Mutating an antibody Fv against a DUF3791 domain-containing protein

The target is a DUF3791 domain-containing protein from Bacteroidales, or possibly one domain of it: MDKEETKNKAEYFVAIISEFAKRKNLTDKQAYRYLKRYKAIELIDRFYGVMHTQSFRDVINDLITFCQRQGGALV

The starting binder is an antibody Fv with heavy and light variable domains: VH: EVQLVQSGAEVKKPGASVKVSCKASGYTFTFSLTHWVRQAPGQGLEWIGYISLSNGETTYRRKFQGRVTMTADTSTSTVYMELSSLRSEDTAVYYCARIDFFVSLGALDYWGQGTLVTVSS VL: DVQVTQSPSSLSASVGDRVTITCRSSQSLLSIYGTNYLSWYLHKPGKAPQLLIYEASNRLSGVPDRFSGSGSGTDFTLTISSLQPEDFATYYCQQGYTLELTFGQGTKVEIK

The predicted pose of the binder on its target:
Amino acid sequence: MDKEETKNKAEYFVAIISEFAKRKNLTDKQAYRYLKRYKAIELIDRFYGVMHTQSFRDVINDLITFCQRQGGALV
Amino acid sequence: EVQLVQSGAEVKKPGASVKVSCKASGYTFTFSLTHWVRQAPGQGLEWIGYISLSNGETTYRRKFQGRVTMTADTSTSTVYMELSSLRSEDTAVYYCARIDFFVSLGALDYWGQGTLVTVSS
Amino acid sequence: DVQVTQSPSSLSASVGDRVTITCRSSQSLLSIYGTNYLSWYLHKPGKAPQLLIYEASNRLSGVPDRFSGSGSGTDFTLTISSLQPEDFATYYCQQGYTLELTFGQGTKVEIK
């Protein structure tokens, strides 16, 4: 992955974490910890090439479901 | 329900090509990779390659490079695998199987029923 | 290339026996996130392979609890705690550390 792609991937992580936080009424730090704990950061890292071409709404919806399958609960 | 339904058995002569289809239903097609795996008589499972269904990108096992082509039709949720320059050792059951990003990070959780391809003189 | 090797190649067992199959990888399958990319499958003639265990130790929903997986890094084990008649099959381990997947050669579990 070249330097431009690495920057784009990092920006995608920041955007996804922020949008997840907004959706679940969490701080960005809380959202990151939750996503990391339930393997969502690993999922995004592994499948970035496909995921970043999809709408944030669809990705966030699927991340919520994924984290719940991993044992996560959001109140 | 998740289903992968493959096209029927094929009998081919050496040097011909075969194109096997795999129609997917019951899941979000674009968040998955479709892998192809074969099993020749008396042999174990052999990975052939995969196609990313969101953008059509492919990765093939080196052994098959130059002979295999995978394509996808997102409008029908169907993946195709074409194997050319067939030899008798290509006789096998060919399976499509998926990795769904949001189910597992590297496991093939659903498999097609298999397609027997027989290459004989 | 990541290679995985199973042991034994075959075994004979009776219903009720405890069965252990091992899988060894040529390189570590442990990600920087702590995930082991090793899966186990059951395969019977005339049927598609069937996922049992993913990420070394996670049982797929609907798989009986007599199946368990363990191990990390390069060494992994599938255990069947009390073999049932429907468990006579060939078992495969599979690495998914890279998306260029590799299967073990298989372990055939036969009736004694």

Binder residues carry the prefix H: or L: and are numbered sequentially along each chain, while target residues have no prefix. All structures and binding outcomes here come from computation, and none has been measured in the laboratory.

The site is mostly helical. At the start, the heavy chain covers a hydrophobic patch made of L43, F47, V50, M51 and F66, largely through CDR-H3. The light chain meets a charged stretch, with CDR-L1 hydrogen bonding to E42 and D45, L:E55 pairing with K39, and the CDR-L3 backbone holding R46. Each step mutates the working design, meaning the best one so far, and is compared with it.

1. H:F101P/L:Y33F is predicted to bind better and becomes the working design. Proline gives up the phenylalanine's packing on F47 and V50 and only grazes L43 and F66. Without its hydroxyl, L:F33 loses the hydrogen bond to D45, though its ring now also reaches I41. The pose shifts, bringing H:Y27 against T65 and H:F29 against D62 and T65, while H:F102 leaves L43 and M51. The gain may owe more to this reseating than to either new side chain.

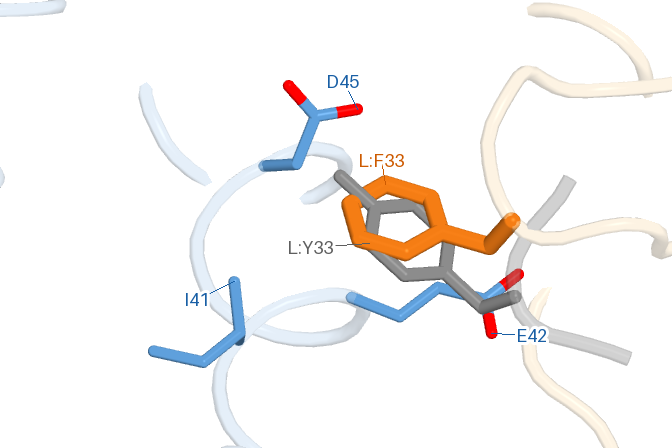
L:Y33F is shown with the old side chain in gray, the new one in orange, and target residues I41, E42 and D45 in blue. These views use one predicted model apiece and draw its polar contacts as dashes; the description keeps to bonds found in a majority of the models.

2. H:S52A/L:F33Y improves predicted binding, and both mutations are kept. Serine only brushed V50, whereas alanine packs against it, a sensible match of two nonpolar groups. The returning tyrosine keeps the ring contacts with I41, E42 and D45 and restores the hydrogen bond to D45. Either change could account for the improvement.

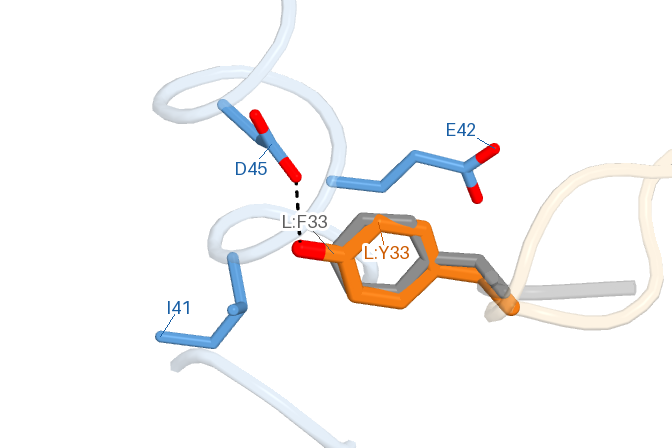
L:F33Y is shown with target residues I41, E42 and D45.

3. H:F29I/H:N55G is predicted to bind worse, so the working design stands. Isoleucine still lies against D62, but glycine has no side chain to replace the asparagine's hydrogen bond to T53, and H:Y27 loses its bond to D62. New contacts from H:L33 to V50 and from the H:S54 backbone to Q54 apparently do not compensate.

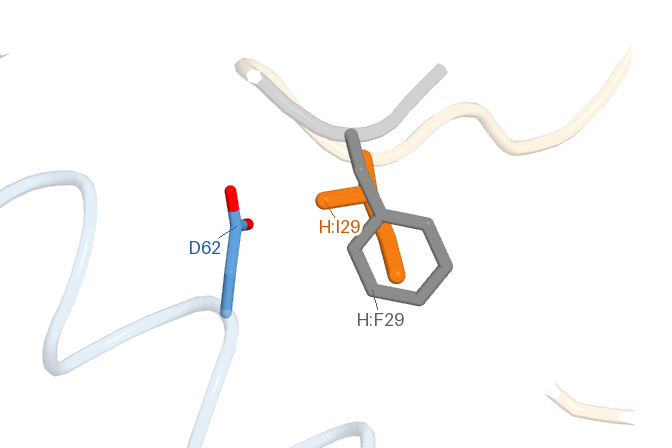
H:F29I is shown beside target residue D62.

4. With H:S32D/H:P101F, the design is predicted to bind better, and the pair is carried forward. Where proline packed only on F66, phenylalanine spans L43, F47 and F66, a different setting from the one it had at the start. H:L105 also reaches F66 as H:F102 leaves it. Fuller coverage of the hydrophobic patch is a plausible cause. Neither serine nor aspartate at H:32 makes a lasting target contact, although an indirect effect is possible.

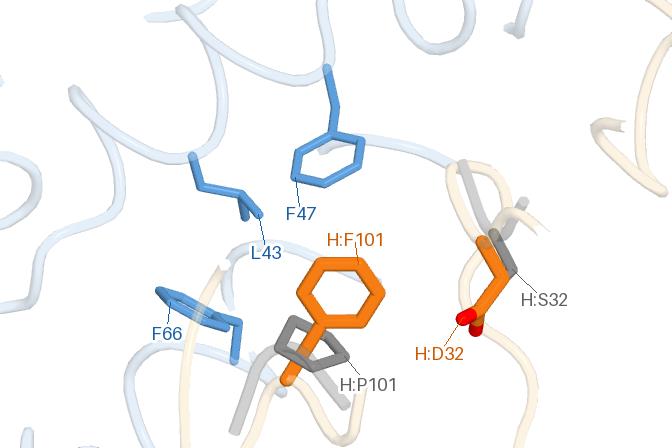
H:P101F and H:S32D appear with target residues L43, F47 and F66.

5. H:E57R/L:Y37I is predicted to bind far worse and is discarded. Arginine gains packing and a hydrogen bond at the backbone of G49, which glutamate scarcely reached. Isoleucine keeps the tyrosine's contact with R46 but cannot hydrogen bond to E42. This exchange of contacts does not readily explain so large a drop, and the two mutations cannot be judged separately.

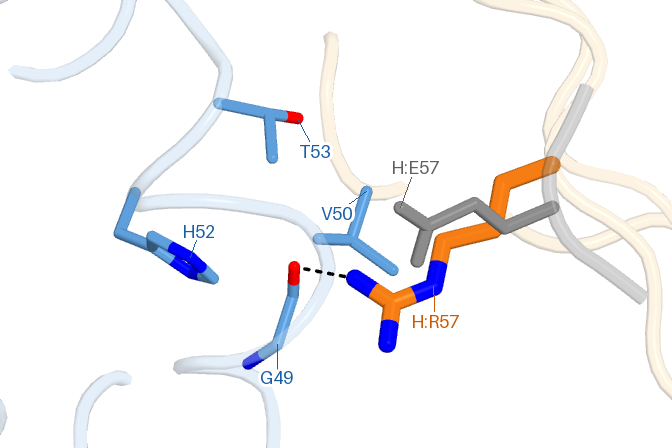
H:E57R is drawn with target residues G49, V50, H52 and T53.

6. H:Y27A/H:F29D makes predicted binding worse and is not kept. Alanine removes the tyrosine's hydrogen bond to D62. Aspartate forms a salt bridge with R69, but it gives up the phenylalanine's packing on F66 and puts a negative charge next to D62. Repulsion and the lost contacts probably outweigh the new ion pair, which is a reason to check every neighbor of an added charge.

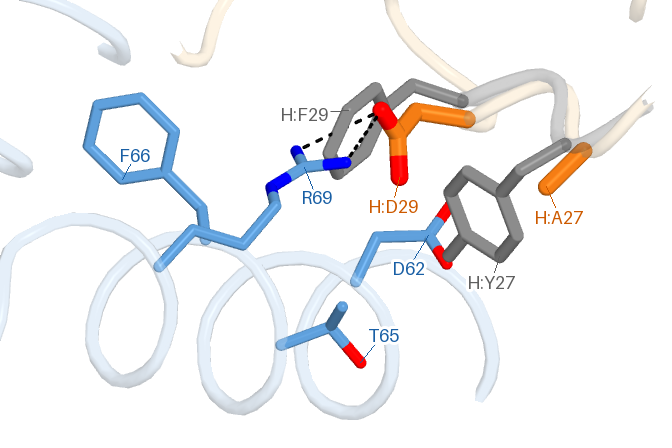
H:F29D and H:Y27A are shown with target residues D62, T65, F66 and R69.

7. For H:G106T/L:E55R, predicted binding is far worse, and the working design stays. The charge reversal replaces a salt bridge to K39 with two positive groups close together. Threonine, like glycine, hardly touches R46, but its neighbor H:L105 loses its packing on E42 and L43 and its backbone bond to R46. A branched residue may distort a loop that relies on glycine's flexibility, so both mutations are suspects.

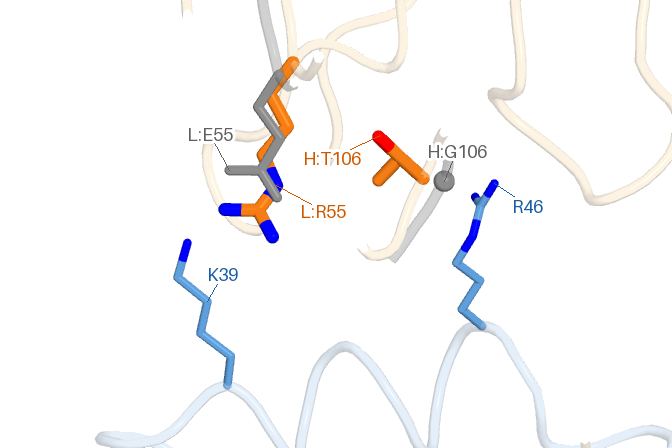
L:E55R and H:G106T appear with target residues K39 and R46.

8. H:T30A/L:Y33N is predicted to bind worse and is set aside. Alanine retains the backbone hydrogen bond to D62 but loses the one made by the threonine hydroxyl, and it rests on Q54 instead of D58. Asparagine, shorter than tyrosine, still meets E42 but no longer reaches D45. Each mutation removes a bond to a target carboxylate, and either loss could matter.

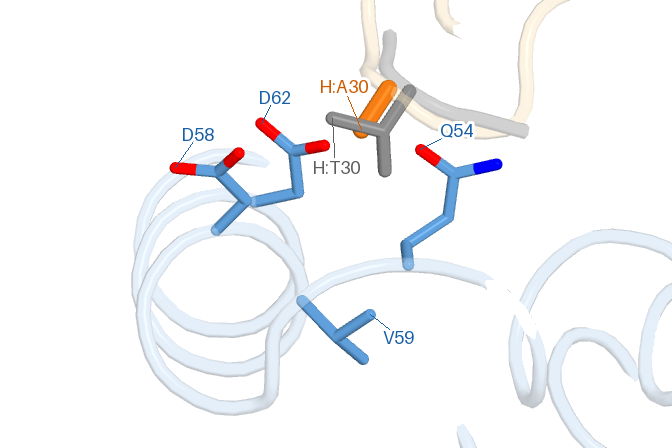
H:T30A is shown with target residues Q54, D58, V59 and D62.

9. The H:F101P/L:Y33N variant is predicted to bind worse, so neither mutation stays. Proline keeps F66 but lets go of L43 and F47, while asparagine loses D45 and only skims E42. The same proline was part of an improvement in step 1, but with a different partner mutation and a change of pose. A result from one background need not transfer to another.

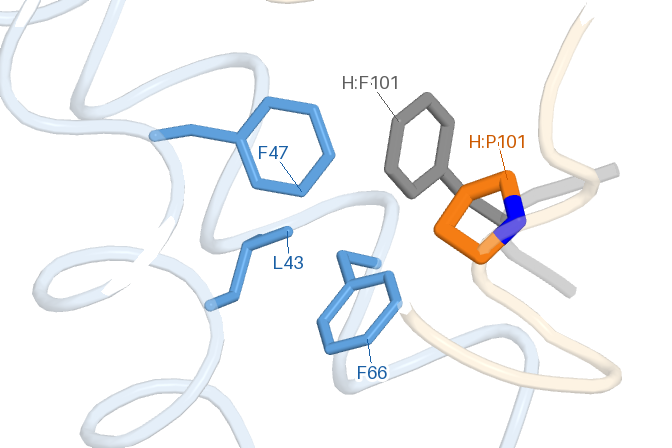
H:F101P is drawn with target residues L43, F47 and F66.

10. H:T30S/L:T98S leaves predicted binding about the same, and the working design is retained. H:S30 preserves both the backbone and side-chain hydrogen bonds to D62, although its packing moves from D58 to Q54. L:98 stays at the fringe of R46 with either residue. The threonine methyl groups therefore seem dispensable.

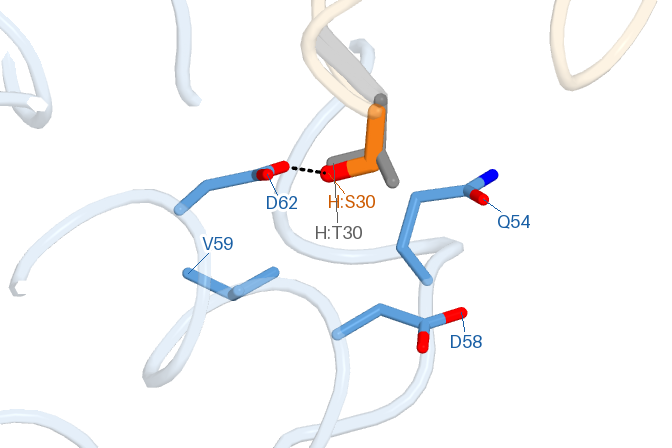
H:T30S is shown with target residues Q54, D58, V59 and D62.

11. H:F29P/L:Y33R is predicted to bind far worse and is dropped. Proline stays against D62 but loses F66, and it may also constrain the CDR-H1 backbone. Arginine might seem suited to the acidic E42 and D45, yet it packs on I41 and E42 without forming a salt bridge. The tyrosine's bond to D45 disappears, as does the one from L:T35 to E42. Removing both aromatic rings may explain the size of the loss.

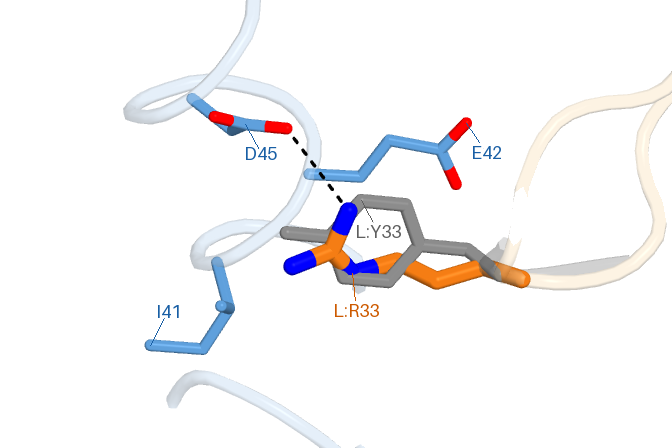
L:Y33R appears beside target residues I41, E42 and D45.

12. With L:T35H/L:L99W, predicted binding is worse, and the pair is rejected. Locally, both look reasonable: histidine keeps the hydrogen bond to E42, and tryptophan keeps the packing on R46 and F47 while adding a bond to the R46 backbone. Nearby, however, L:Y97 loses its backbone bond to R46 and L:S31 its bond to E42. The larger side chains may be displacing their neighbors.

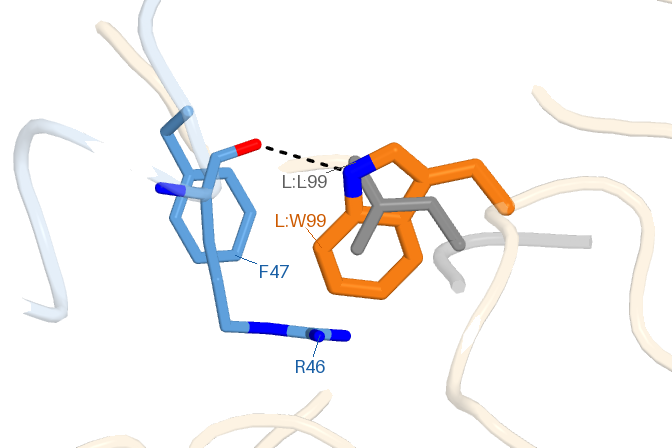
L:L99W is shown with target residues R46 and F47.

13. H:T30S/H:F101A is predicted to bind worse and is not adopted. Serine again holds D62, but alanine cannot fill the ring's place against L43, F47 and F66, and it makes only glancing contact with F66 and Q70. Because H:T30S was tolerated in step 10, the missing phenylalanine is the likelier cause.

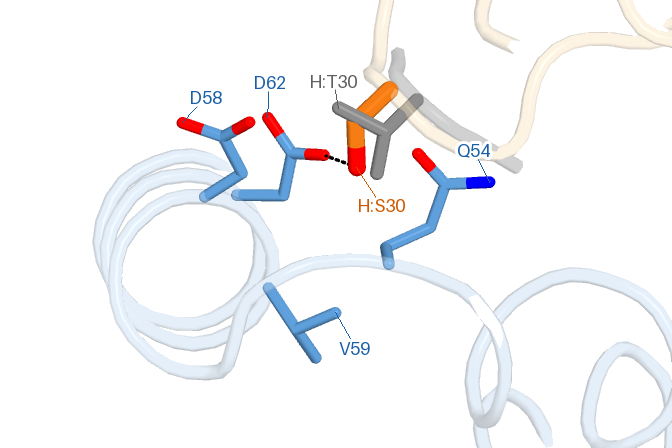
H:T30S is drawn with target residues Q54, D58, V59 and D62.

14. H:T30S/L:T35K gives worse predicted binding, leaving the working design in place. With serine still bonded to D62, suspicion falls on the lysine. It replaces the threonine's hydrogen bond to E42 with a salt bridge, but also brings a positive charge close to K39. That repulsion may cancel the benefit. CDR-H3 contacts change too, with H:L105 leaving F66 and H:F102 moving from T65 to F66 and Q70.

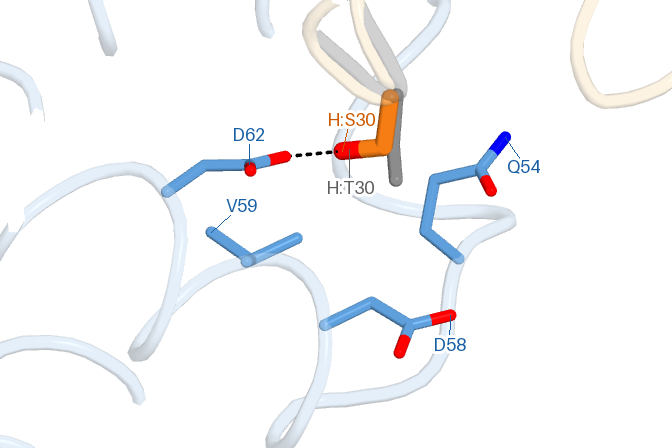
H:T30S appears alongside target residues Q54, D58, V59 and D62.

15. H:S54M/H:F101D is predicted to bind worse and is discarded. Methionine loses the serine's hydrogen bond to Q54. Aspartate abandons L43, F47 and F66 and only approaches R69, without a salt bridge. A carboxylate is costly to bury against nonpolar side chains, so the result fits a preference for phenylalanine here, though the lost bond to Q54 may contribute.

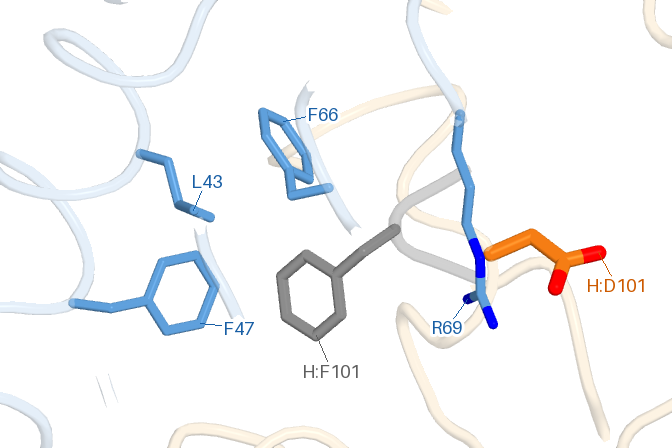
H:F101D is shown with target residues L43, F47, F66 and R69.

16. After L:Y37M/L:G96S, predicted binding is essentially unchanged, and the working design stays. Serine keeps the backbone bond that glycine made to R46. Methionine only grazes E42 and R46, and the hydrogen bonds from L:Y37, L:S31 and L:T35 to E42 all vanish. Unless the serine somehow compensates, these bonds contribute little, and losing the tyrosine's bond is unlikely to explain step 5 by itself.

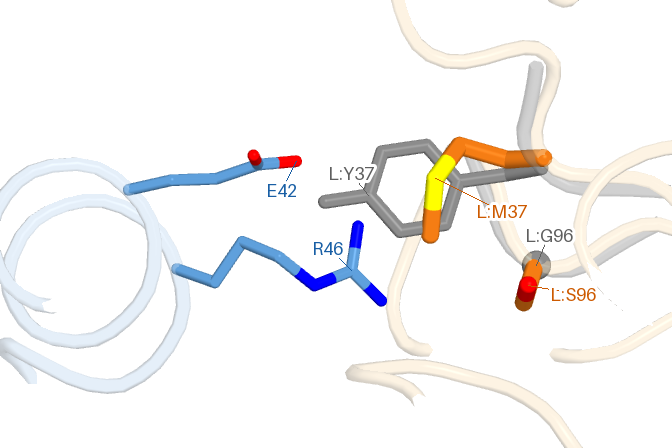
L:Y37M and L:G96S are drawn with target residues E42 and R46.

The best design overall is the one made in step 4: VH: EVQLVQSGAEVKKPGASVKVSCKASGYTFTFDLTHWVRQAPGQGLEWIGYIALSNGETTYRRKFQGRVTMTADTSTSTVYMELSSLRSEDTAVYYCARIDFFVSLGALDYWGQGTLVTVSS VL: DVQVTQSPSSLSASVGDRVTITCRSSQSLLSIYGTNYLSWYLHKPGKAPQLLIYEASNRLSGVPDRFSGSGSGTDFTLTISSLQPEDFATYYCQQGYTLELTFGQGTKVEIK

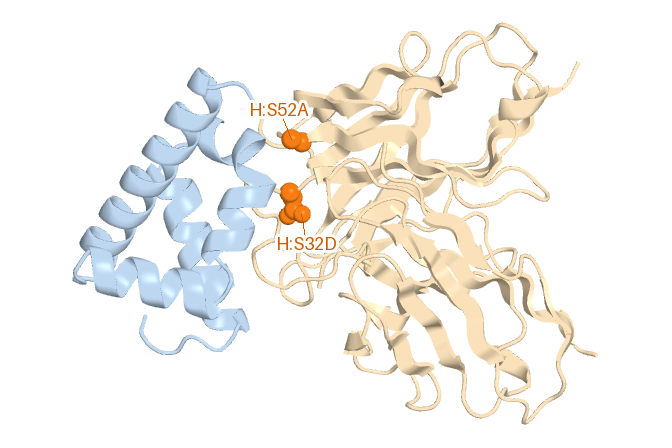
The whole final complex is shown with the target in pale blue, the binder in pale orange, and the side chains that differ from the start as orange spheres.

This design is predicted to bind far better than the start, and its interface is modelled with confidence. Both mutations from step 1 were reversed, so it differs only by H:S32D/H:S52A. Even so, CDR-H1 now engages much more of the target, with H:F31 lying against L43, F47, V50, M51 and D62. Neither mutation was tested alone, so their shares of the gain are unknown.

On this target, the predictions favor nonpolar cover for the hydrophobic patch: an aromatic ring at H:101 against L43, F47 and F66, another at H:29 against F66 and D62, and a small nonpolar residue at H:52 beside V50. H:F31 and H:L105 also cover the patch, though neither was mutated.

Around the patch, they favor neutral hydrogen-bonding side chains: tyrosine at H:27 and threonine or serine at H:30 for D62, tyrosine at L:33 for D45, and H:S54 and H:N55 for Q54 and T53. They also favor an acidic L:55 opposite K39, glycine at H:106, and intact backbone bonds from CDR-H3 and CDR-L3 to R46. The hydrogen bonds to E42 appear more negotiable.

Since every step paired two mutations, these preferences are inferences. The predictions argue against removing the rings at H:29, H:101 and L:33, against adding bulk at L:35 and L:99 together, and against placing like charges near K39 or D62, even when a new salt bridge comes with them.